The target is a DUF3127 domain-containing protein from unclassified Bacteroidales.

Target sequence: MEIIGKIVVVLPVQTGANKSGKAWSKQVYVLEETDARYPQKVVFELFGEQRIKDADLHIDEVVKLYFSIDGSEYNGKWYSKNNGFRVEKQ

Starting nanobody, numbered sequentially along the chain: QVQLVESGGGLVQAGASLRLSCAASGSISEGGIAYMGWYRQAPGKQRELVAAINLNRGELNYADSVKGRFTISRDRAKNMVYLQMNSLKPEDTAVYYCNFLGLDGRHITLSWGQGTQVTVSS

The predicted pose of the binder on its target:
Amino acid sequence: MEIIGKIVVVLPVQTGANKSGKAWSKQVYVLEETDARYPQKVVFELFGEQRIKDADLHIDEVVKLYFSIDGSEYNGKWYSKNNGFRVEKQ
Amino acid sequence: QVQLVESGGGLVQAGASLRLSCAASGSISEGGIAYMGWYRQAPGKQRELVAAINLNRGELNYADSVKGRFTISRDRAKNMVYLQMNSLKPEDTAVYYCNFLGLDGRHITLSWGQGTQVTVSS
């Protein structure tokens, strides 16, 4: 899926380790649509230290975001997650 | 909606300390994750994250350039977030903005304060 918008929030990088002890990083952002009658905000994440560094996203940058939607369950509730896998600065 | 008012900015000498305050008011979503943080923007530069606190878990995060010098804290009872800035450098000169982000599975609440100027002279 694709969306064009402006980065309006950059949250801190989160780090951790998986079950095998391998380090991971993720970063959450908020994108606001730039080409819509009723602009929406999209919360998305980038996973992996290199992907985060390569994207180098800053507040006020306009980007084309390529993302997939993933569902996850926690304590009987389902949550949607938007996984960014490609970002193009406009 | 959440309204944010910053205070405590000013002109100080290098090496000095300054404490910024952010008062939050208004409707906060009851279900979800909430963040408050401080961002700064120097003239001609992009607005950058300085420090953030996850209001649910208390996790604190800092930009590398301020680690060991700045401390973010919260007074839950007063609905206040603070930024204690120690060992200030000329490079810390910027407008500092308070930010609130609420993520309630169905809604996003995003607020910025109007900013407070911090100027550090050599």

All structures and outcomes here are computed, not measured, and each edit's effect comes from comparing predicted interfaces.

## Design 1: G32Y

The binder's G32, in CDR1, has no lasting contact with the target. With G32Y, the overall complex is predicted to be far more tightly bound, and this design becomes the baseline. The tyrosine lies against target Y74 and Y79 and hydrogen-bonds to Y79, while binder Y35 gains contact with target P12. The ring probably covers an aromatic patch that glycine leaves unused.

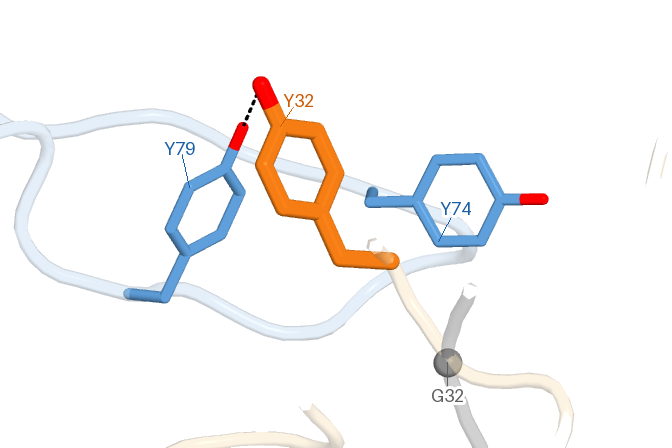
G32Y beside target Y74 and Y79, with the old binder laid onto the new pose, the old side chain in gray, the new one in orange and target residues in blue. In every panel, a dashed line is a polar contact in that particular model; the description keeps to bonds found in a majority of the models.

## Design 2: G105S

G105, in the binder's CDR3, only grazes target Y79. The G105S form is predicted to perform on a par with the baseline and is not kept. Serine brushes target K77 and W78, apparently too lightly to matter. Binder Y32 loses its hydrogen bond to target Y79, which suggests that this bond alone is not decisive.

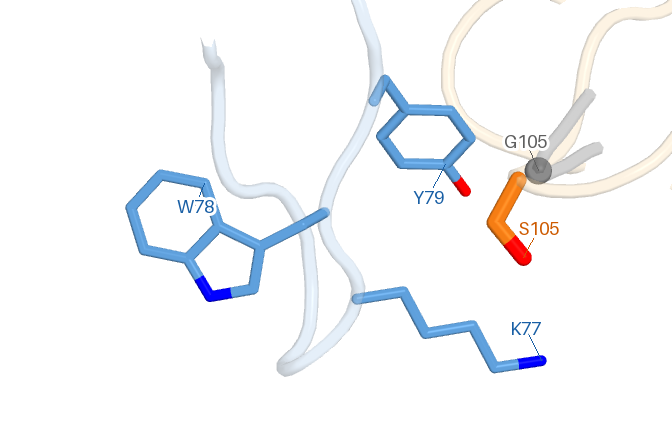
G105S with target K77, W78 and Y79.

## Design 3: L101M

The binder's L101, in CDR3, rests against target L11 and V30. The L101M variant's predicted grip on the target is no tighter or looser than before, so leucine stays. Methionine keeps those contacts and extends to target V9 and V43. Either side chain seems to suit this hydrophobic surface, and the extra reach brings no evident benefit.

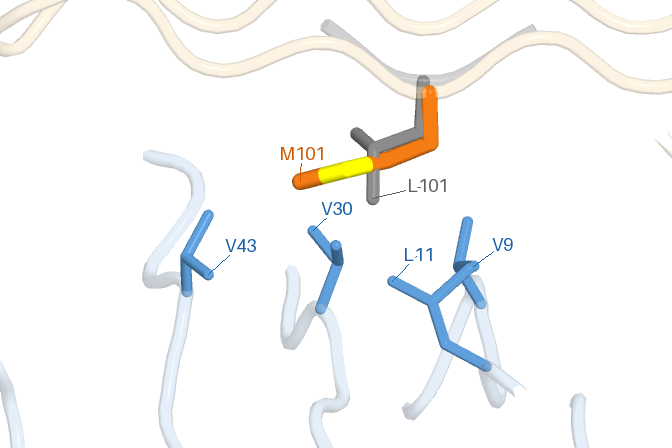
L101M with target V9, L11, V30 and V43.

## Design 4: I33V

I33, in the binder's CDR1, lightly touches target L11, V28 and V43. With I33V, the modelled complex is much more loosely bound, and the edit is dropped. Valine makes no sustained target contact, and binder Y32 loses its bond to target Y79. The penalty is large for one missing carbon, so isoleucine may also help to position the loop.

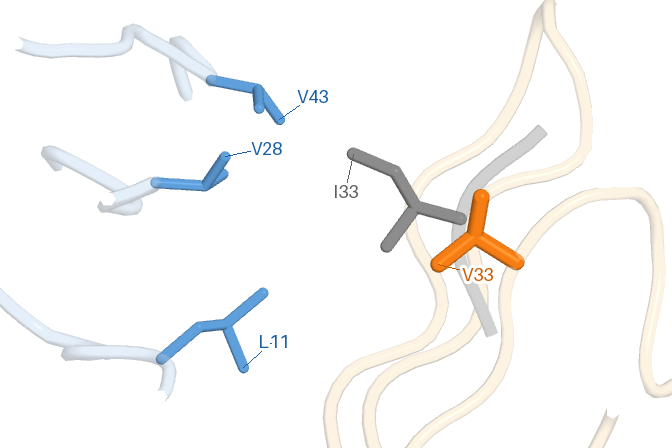
I33V with target L11, V28 and V43.

## Design 5: G31N

The binder's G31, in CDR1, makes only glancing contact with target Y74. The G31N form is predicted to perform far worse than the baseline and is discarded. Asparagine finds no stable partner, and binder Y32 loses its contact with target Y74 and its bond to Y79. Glycine may permit a backbone shape that places the neighboring tyrosine.

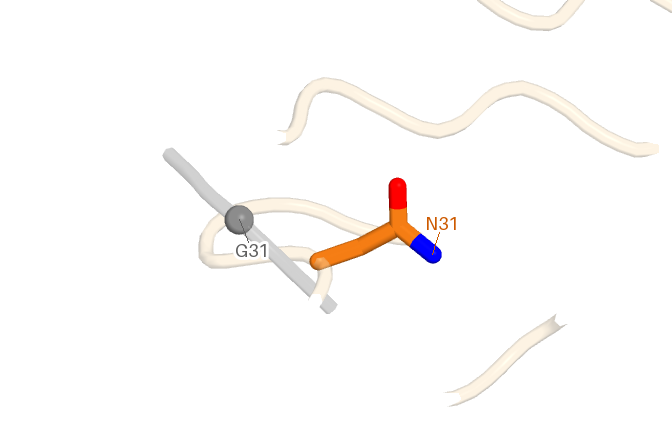
G31N, with no target residue close enough to be drawn.

## Design 6: I108R

I108, in the binder's CDR3, sits against target K41 and V43. The I108R variant's predicted grip is looser than before, so isoleucine remains. Arginine hydrogen-bonds to the K41 backbone but gives up the nonpolar contacts, and the bond from binder Y32 to target Y79 disappears. A positive charge is probably a poor fit beside a lysine and a valine.

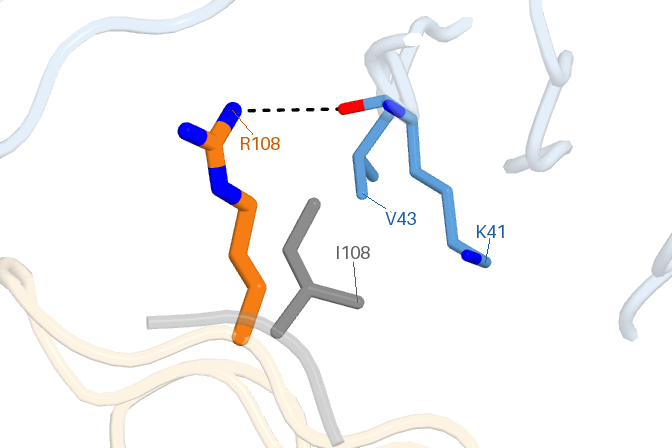
I108R with target K41 and V43.

## Design 7: L110F

The binder's L110, in CDR3, contacts target V9 and K41. With L110F, the complex is predicted to be more loosely bound, and the baseline stands. Phenylalanine adds contact with target V8 and V30, and binder W112 gains a hydrogen bond to the V8 backbone, but binder Y32 loses its bond to target Y79. These contacts do not readily explain the decline, though the larger ring may shift how the binder sits.

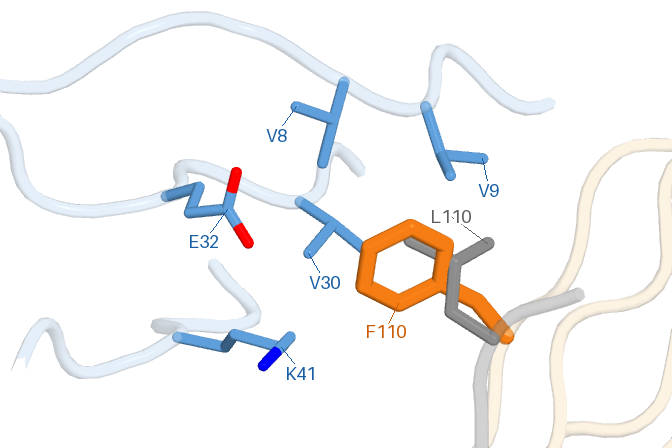
L110F with target V8, V9, V30, E32 and K41.

## Design 8: A52L

A52, in the binder's CDR2, lies against P12 in a target loop. The A52L form is predicted to perform worse than the baseline and is set aside. Leucine still touches P12, but binder Y35 loses its contact with that proline and its hydrogen bond to target Q14, and binder L103 leaves target V43. The added bulk probably crowds Y35.

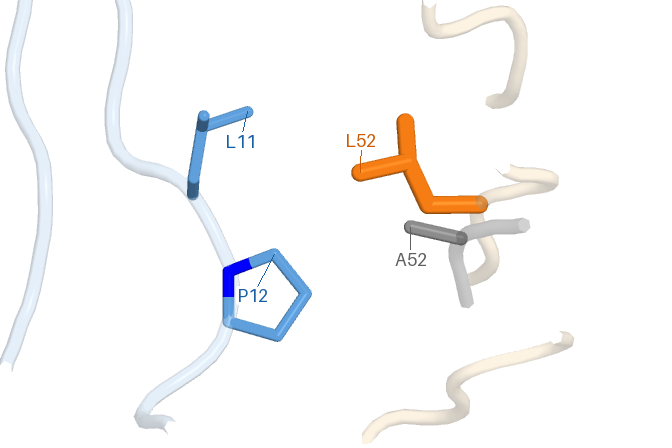
A52L with target L11 and P12.

## Design 9: Y32F

The binder's Y32 rests against target Y74 and Y79 and hydrogen-bonds to the latter. The Y32F variant's predicted grip is far looser than before, so tyrosine stays. Phenylalanine lacks only the hydroxyl, yet holds no consistent target contact. The hydroxyl may help to seat the ring, although design 2 shows that the particular bond to Y79 can lapse without an evident cost.

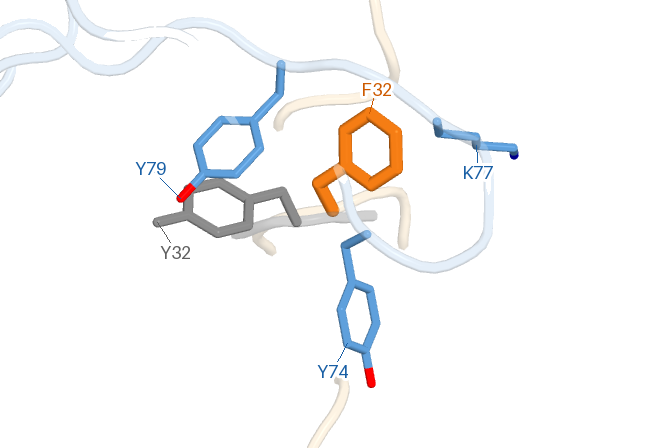
Y32F with target Y74, K77 and Y79.

## Design 10: Y35L

Y35, in the binder's CDR1, covers target L11 and P12 and hydrogen-bonds to Q14. With Y35L, the complex is predicted to be much more loosely bound, and the edit is not kept. The binder's placement becomes too uncertain to assign contacts. Leucine offers neither a flat ring nor a hydroxyl, which this part of the target may need to hold the binder in place.

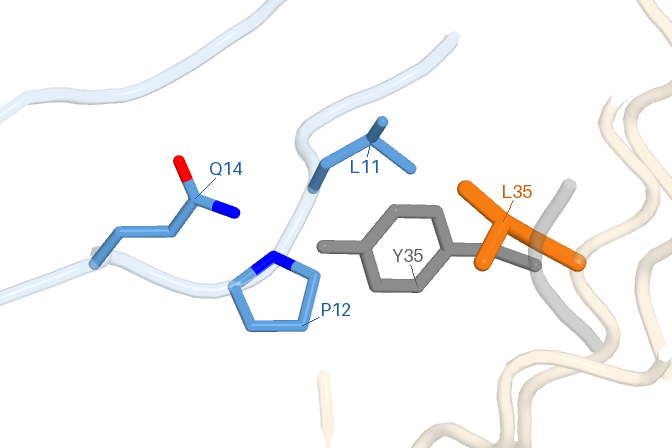
Y35L with target L11, P12 and Q14.

## Design 11: G31L

The binder's G31 just brushes target Y74. The G31L form is predicted to perform far worse than the baseline, so glycine is retained. Leucine does not settle against the target, and binder Y32 loses its bond to target Y79. Polar asparagine and nonpolar leucine fare alike, suggesting that this position needs glycine's small size or backbone freedom.

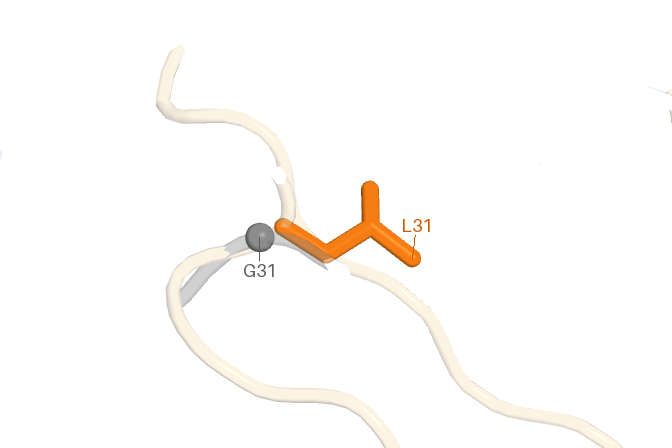
G31L, with no target residue near enough to be shown.

## Design 12: L101Y

Binder L101 lies against target L11 and V30. The L101Y variant's predicted grip is much looser than before, and the baseline is unchanged. Tyrosine keeps these contacts and adds target V9, but binder Y32 loses target Y74 and its bond to Y79, while binder L103 loses target V43. Unlike flexible methionine, the rigid ring probably cannot fit without displacing other parts of the interface.

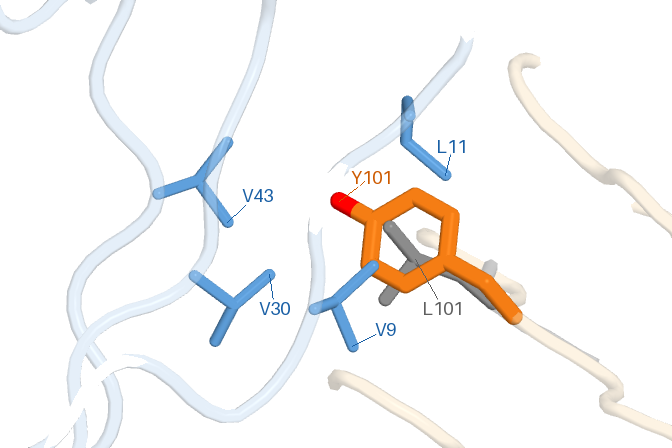
L101Y with target V9, L11, V30 and V43.

## Design 13: Y32K

Binder Y32 engages target Y74 and Y79, with a hydrogen bond to Y79. With Y32K, the modelled complex is more loosely bound, and the edit is dropped. Lysine only skims Y79, and its flexible, charged chain is probably a poor match for the aromatic patch. The contacts do not establish why it loses less than phenylalanine.

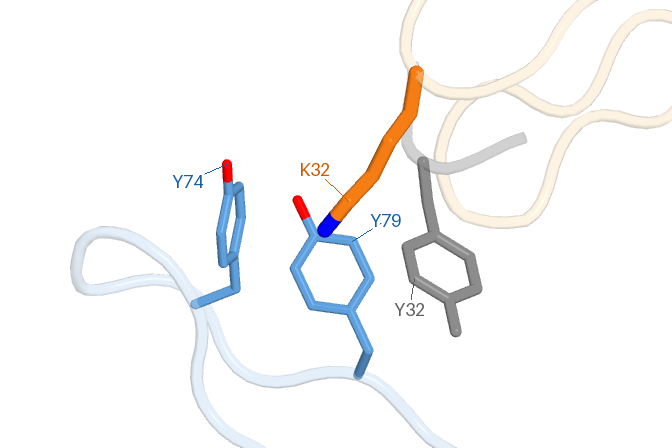
Y32K with target Y74 and Y79.

## Design 14: M36F

M36, in the binder's CDR1, has no persistent target contact. The M36F form is predicted to perform better than the baseline, and G32Y+M36F becomes the new baseline. Phenylalanine does not engage the target either, so direct contacts do not explain the gain. This position usually faces a nanobody's core, where a larger hydrophobic residue might steady the loop that carries binder Y32 and Y35.

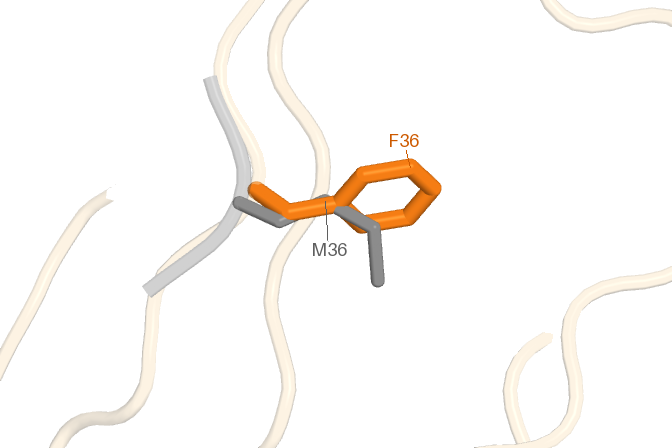
M36F, with no target residue close enough to be drawn.

## Design 15: L101V

In the new baseline, binder L101 still contacts target L11 and V30. The L101V variant's predicted grip is no tighter or looser than before, so leucine is kept. Valine trades those contacts for target V9. Taken with methionine and tyrosine, this suggests a site that accepts nonpolar chains of varied length but not a bulky ring with a polar tip.

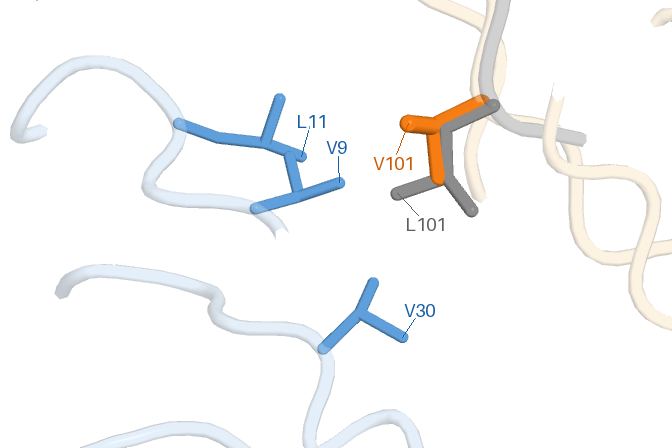
L101V with target V9, L11 and V30.

## Design 16: L103N

L103, in the binder's CDR3, rests on target V43. With L103N, the complex is predicted to be about as tightly bound, and the edit is not carried forward. Asparagine retains only a faint contact with V43. Since a polar replacement is tolerated, leucine's hydrophobic contact here probably contributes little.

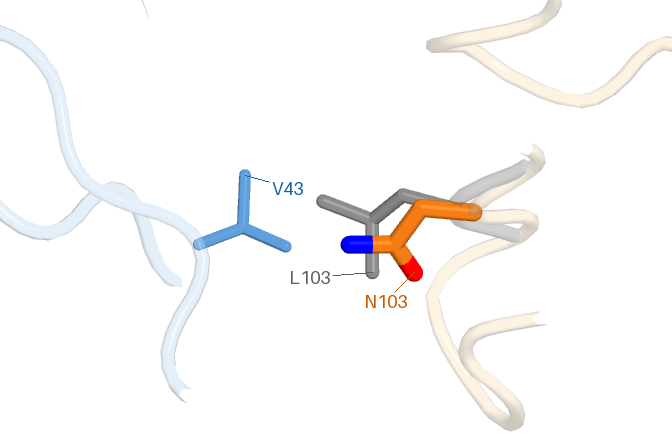
L103N with target V43.

## Design 17: Y35R

Binder Y35 lies against target L11 and P12 in the current baseline. The Y35R form is predicted to perform far worse than the baseline and is discarded. As with leucine, no reliable binding arrangement emerges. Arginine supplies length and hydrogen-bond donors, but these apparently cannot replace an aromatic ring against the nonpolar target loop.

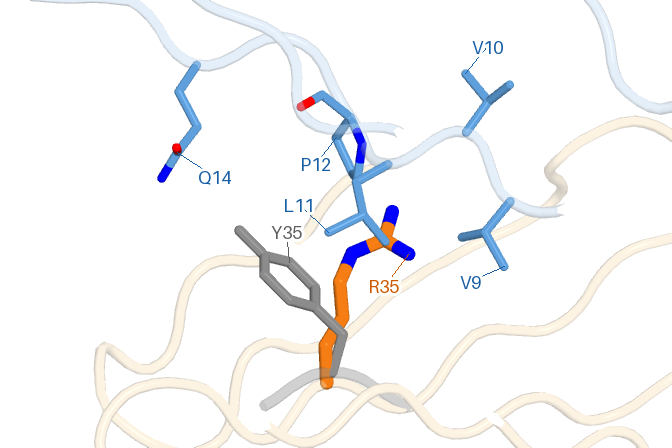
Y35R laid onto the earlier design's pose, with target V9, V10, L11, P12 and Q14.

## Design 18: Y32L

Binder Y32 now contacts target Y74 and Y79 without a steady hydrogen bond. The Y32L variant's predicted grip is looser than before, so tyrosine remains. Leucine keeps Y79 but loses Y74. Of the residues tried here, only tyrosine holds both rings, probably because it combines a broad face with a polar tip.

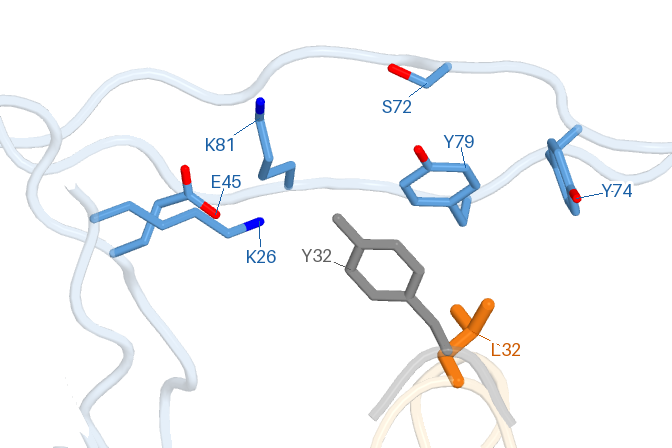
Y32L with nearby target residues, including K26, Y74 and Y79.

## Design 19: E30V

The binder's E30, in CDR1, forms no lasting target contact. With E30V, the complex is predicted to be more tightly bound, and the edit is kept. The new valine also stays off the target, but binder Y32 gains a hydrogen bond to target K26 and binder N56, in CDR2, gains one to target Y74. Binder L103 loses target V43. The benefit is probably indirect, arising from a shift in how CDR1 sits.

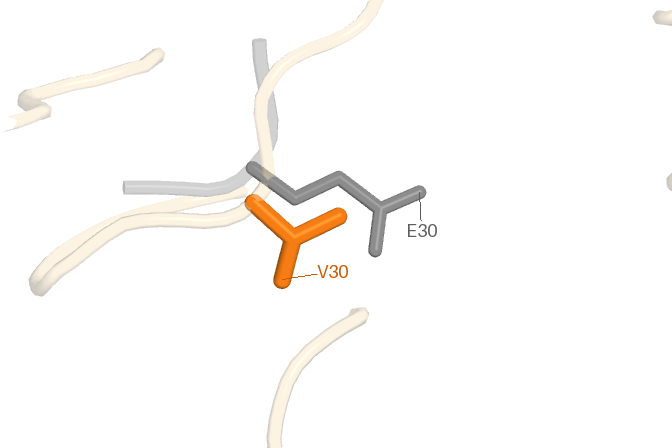
E30V, with no target residue near enough to be shown.

## The final design

The best design is E30V+G32Y+M36F, with all its edits in CDR1. It is predicted to bind far more tightly than the starting nanobody, and its interface is modelled with confidence.

Final sequence: QVQLVESGGGLVQAGASLRLSCAASGSISVGYIAYFGWYRQAPGKQRELVAAINLNRGELNYADSVKGRFTISRDRAKNMVYLQMNSLKPEDTAVYYCNFLGLDGRHITLSWGQGTQVTVSS

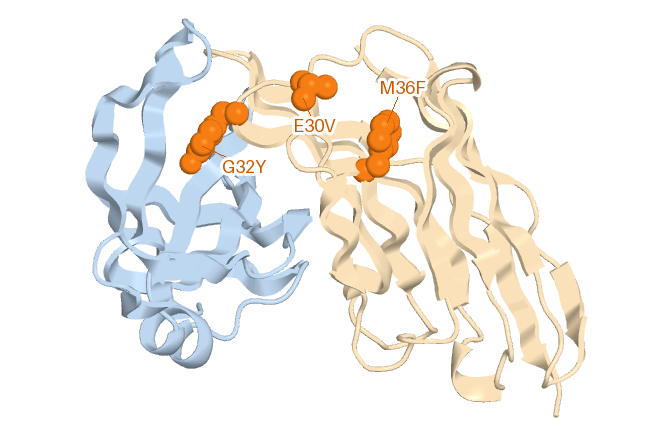
The whole final complex, with the target in pale blue, the binder in pale orange and the side chains that differ from the start as orange spheres.

## What the predictions favor

The predictions favor tyrosine at binder positions 32 and 35. Y32 lies against target Y74 and Y79 and, in the final design, hydrogen-bonds to K26 and Y79. Y35 covers target L11 and P12 and bonds to Q14. Every replacement tried for either tyrosine weakens predicted binding. Around them, the binder does best with glycine at 31, isoleucine at 33 against target V28, and a small alanine at 52 against target P12. Valine at 30 and phenylalanine at 36 help without steady target contact, possibly by shaping CDR1.

On the target's strands, the predictions favor aliphatic CDR3 residues: I108 against target K41 and V43, L110 against V9 and K41, and leucine, methionine or valine at 101. Binder positions 103 and 105 tolerate the polar replacements tried. The final model also places binder Y39, Q46 and R47 against the target's H58 and I59 loop, sets binder L49 and N61 against target P12, and forms a salt bridge from binder D104 to target K77, but no edit tests these residues.

The changes to avoid are a side chain at binder position 31, a shorter one at 33, added bulk at 52, aromatic rings at 101 or 110, and arginine at 108. Extra local contact is a poor guide on this target, since edits can gain it while disturbing the interface elsewhere and lowering predicted binding.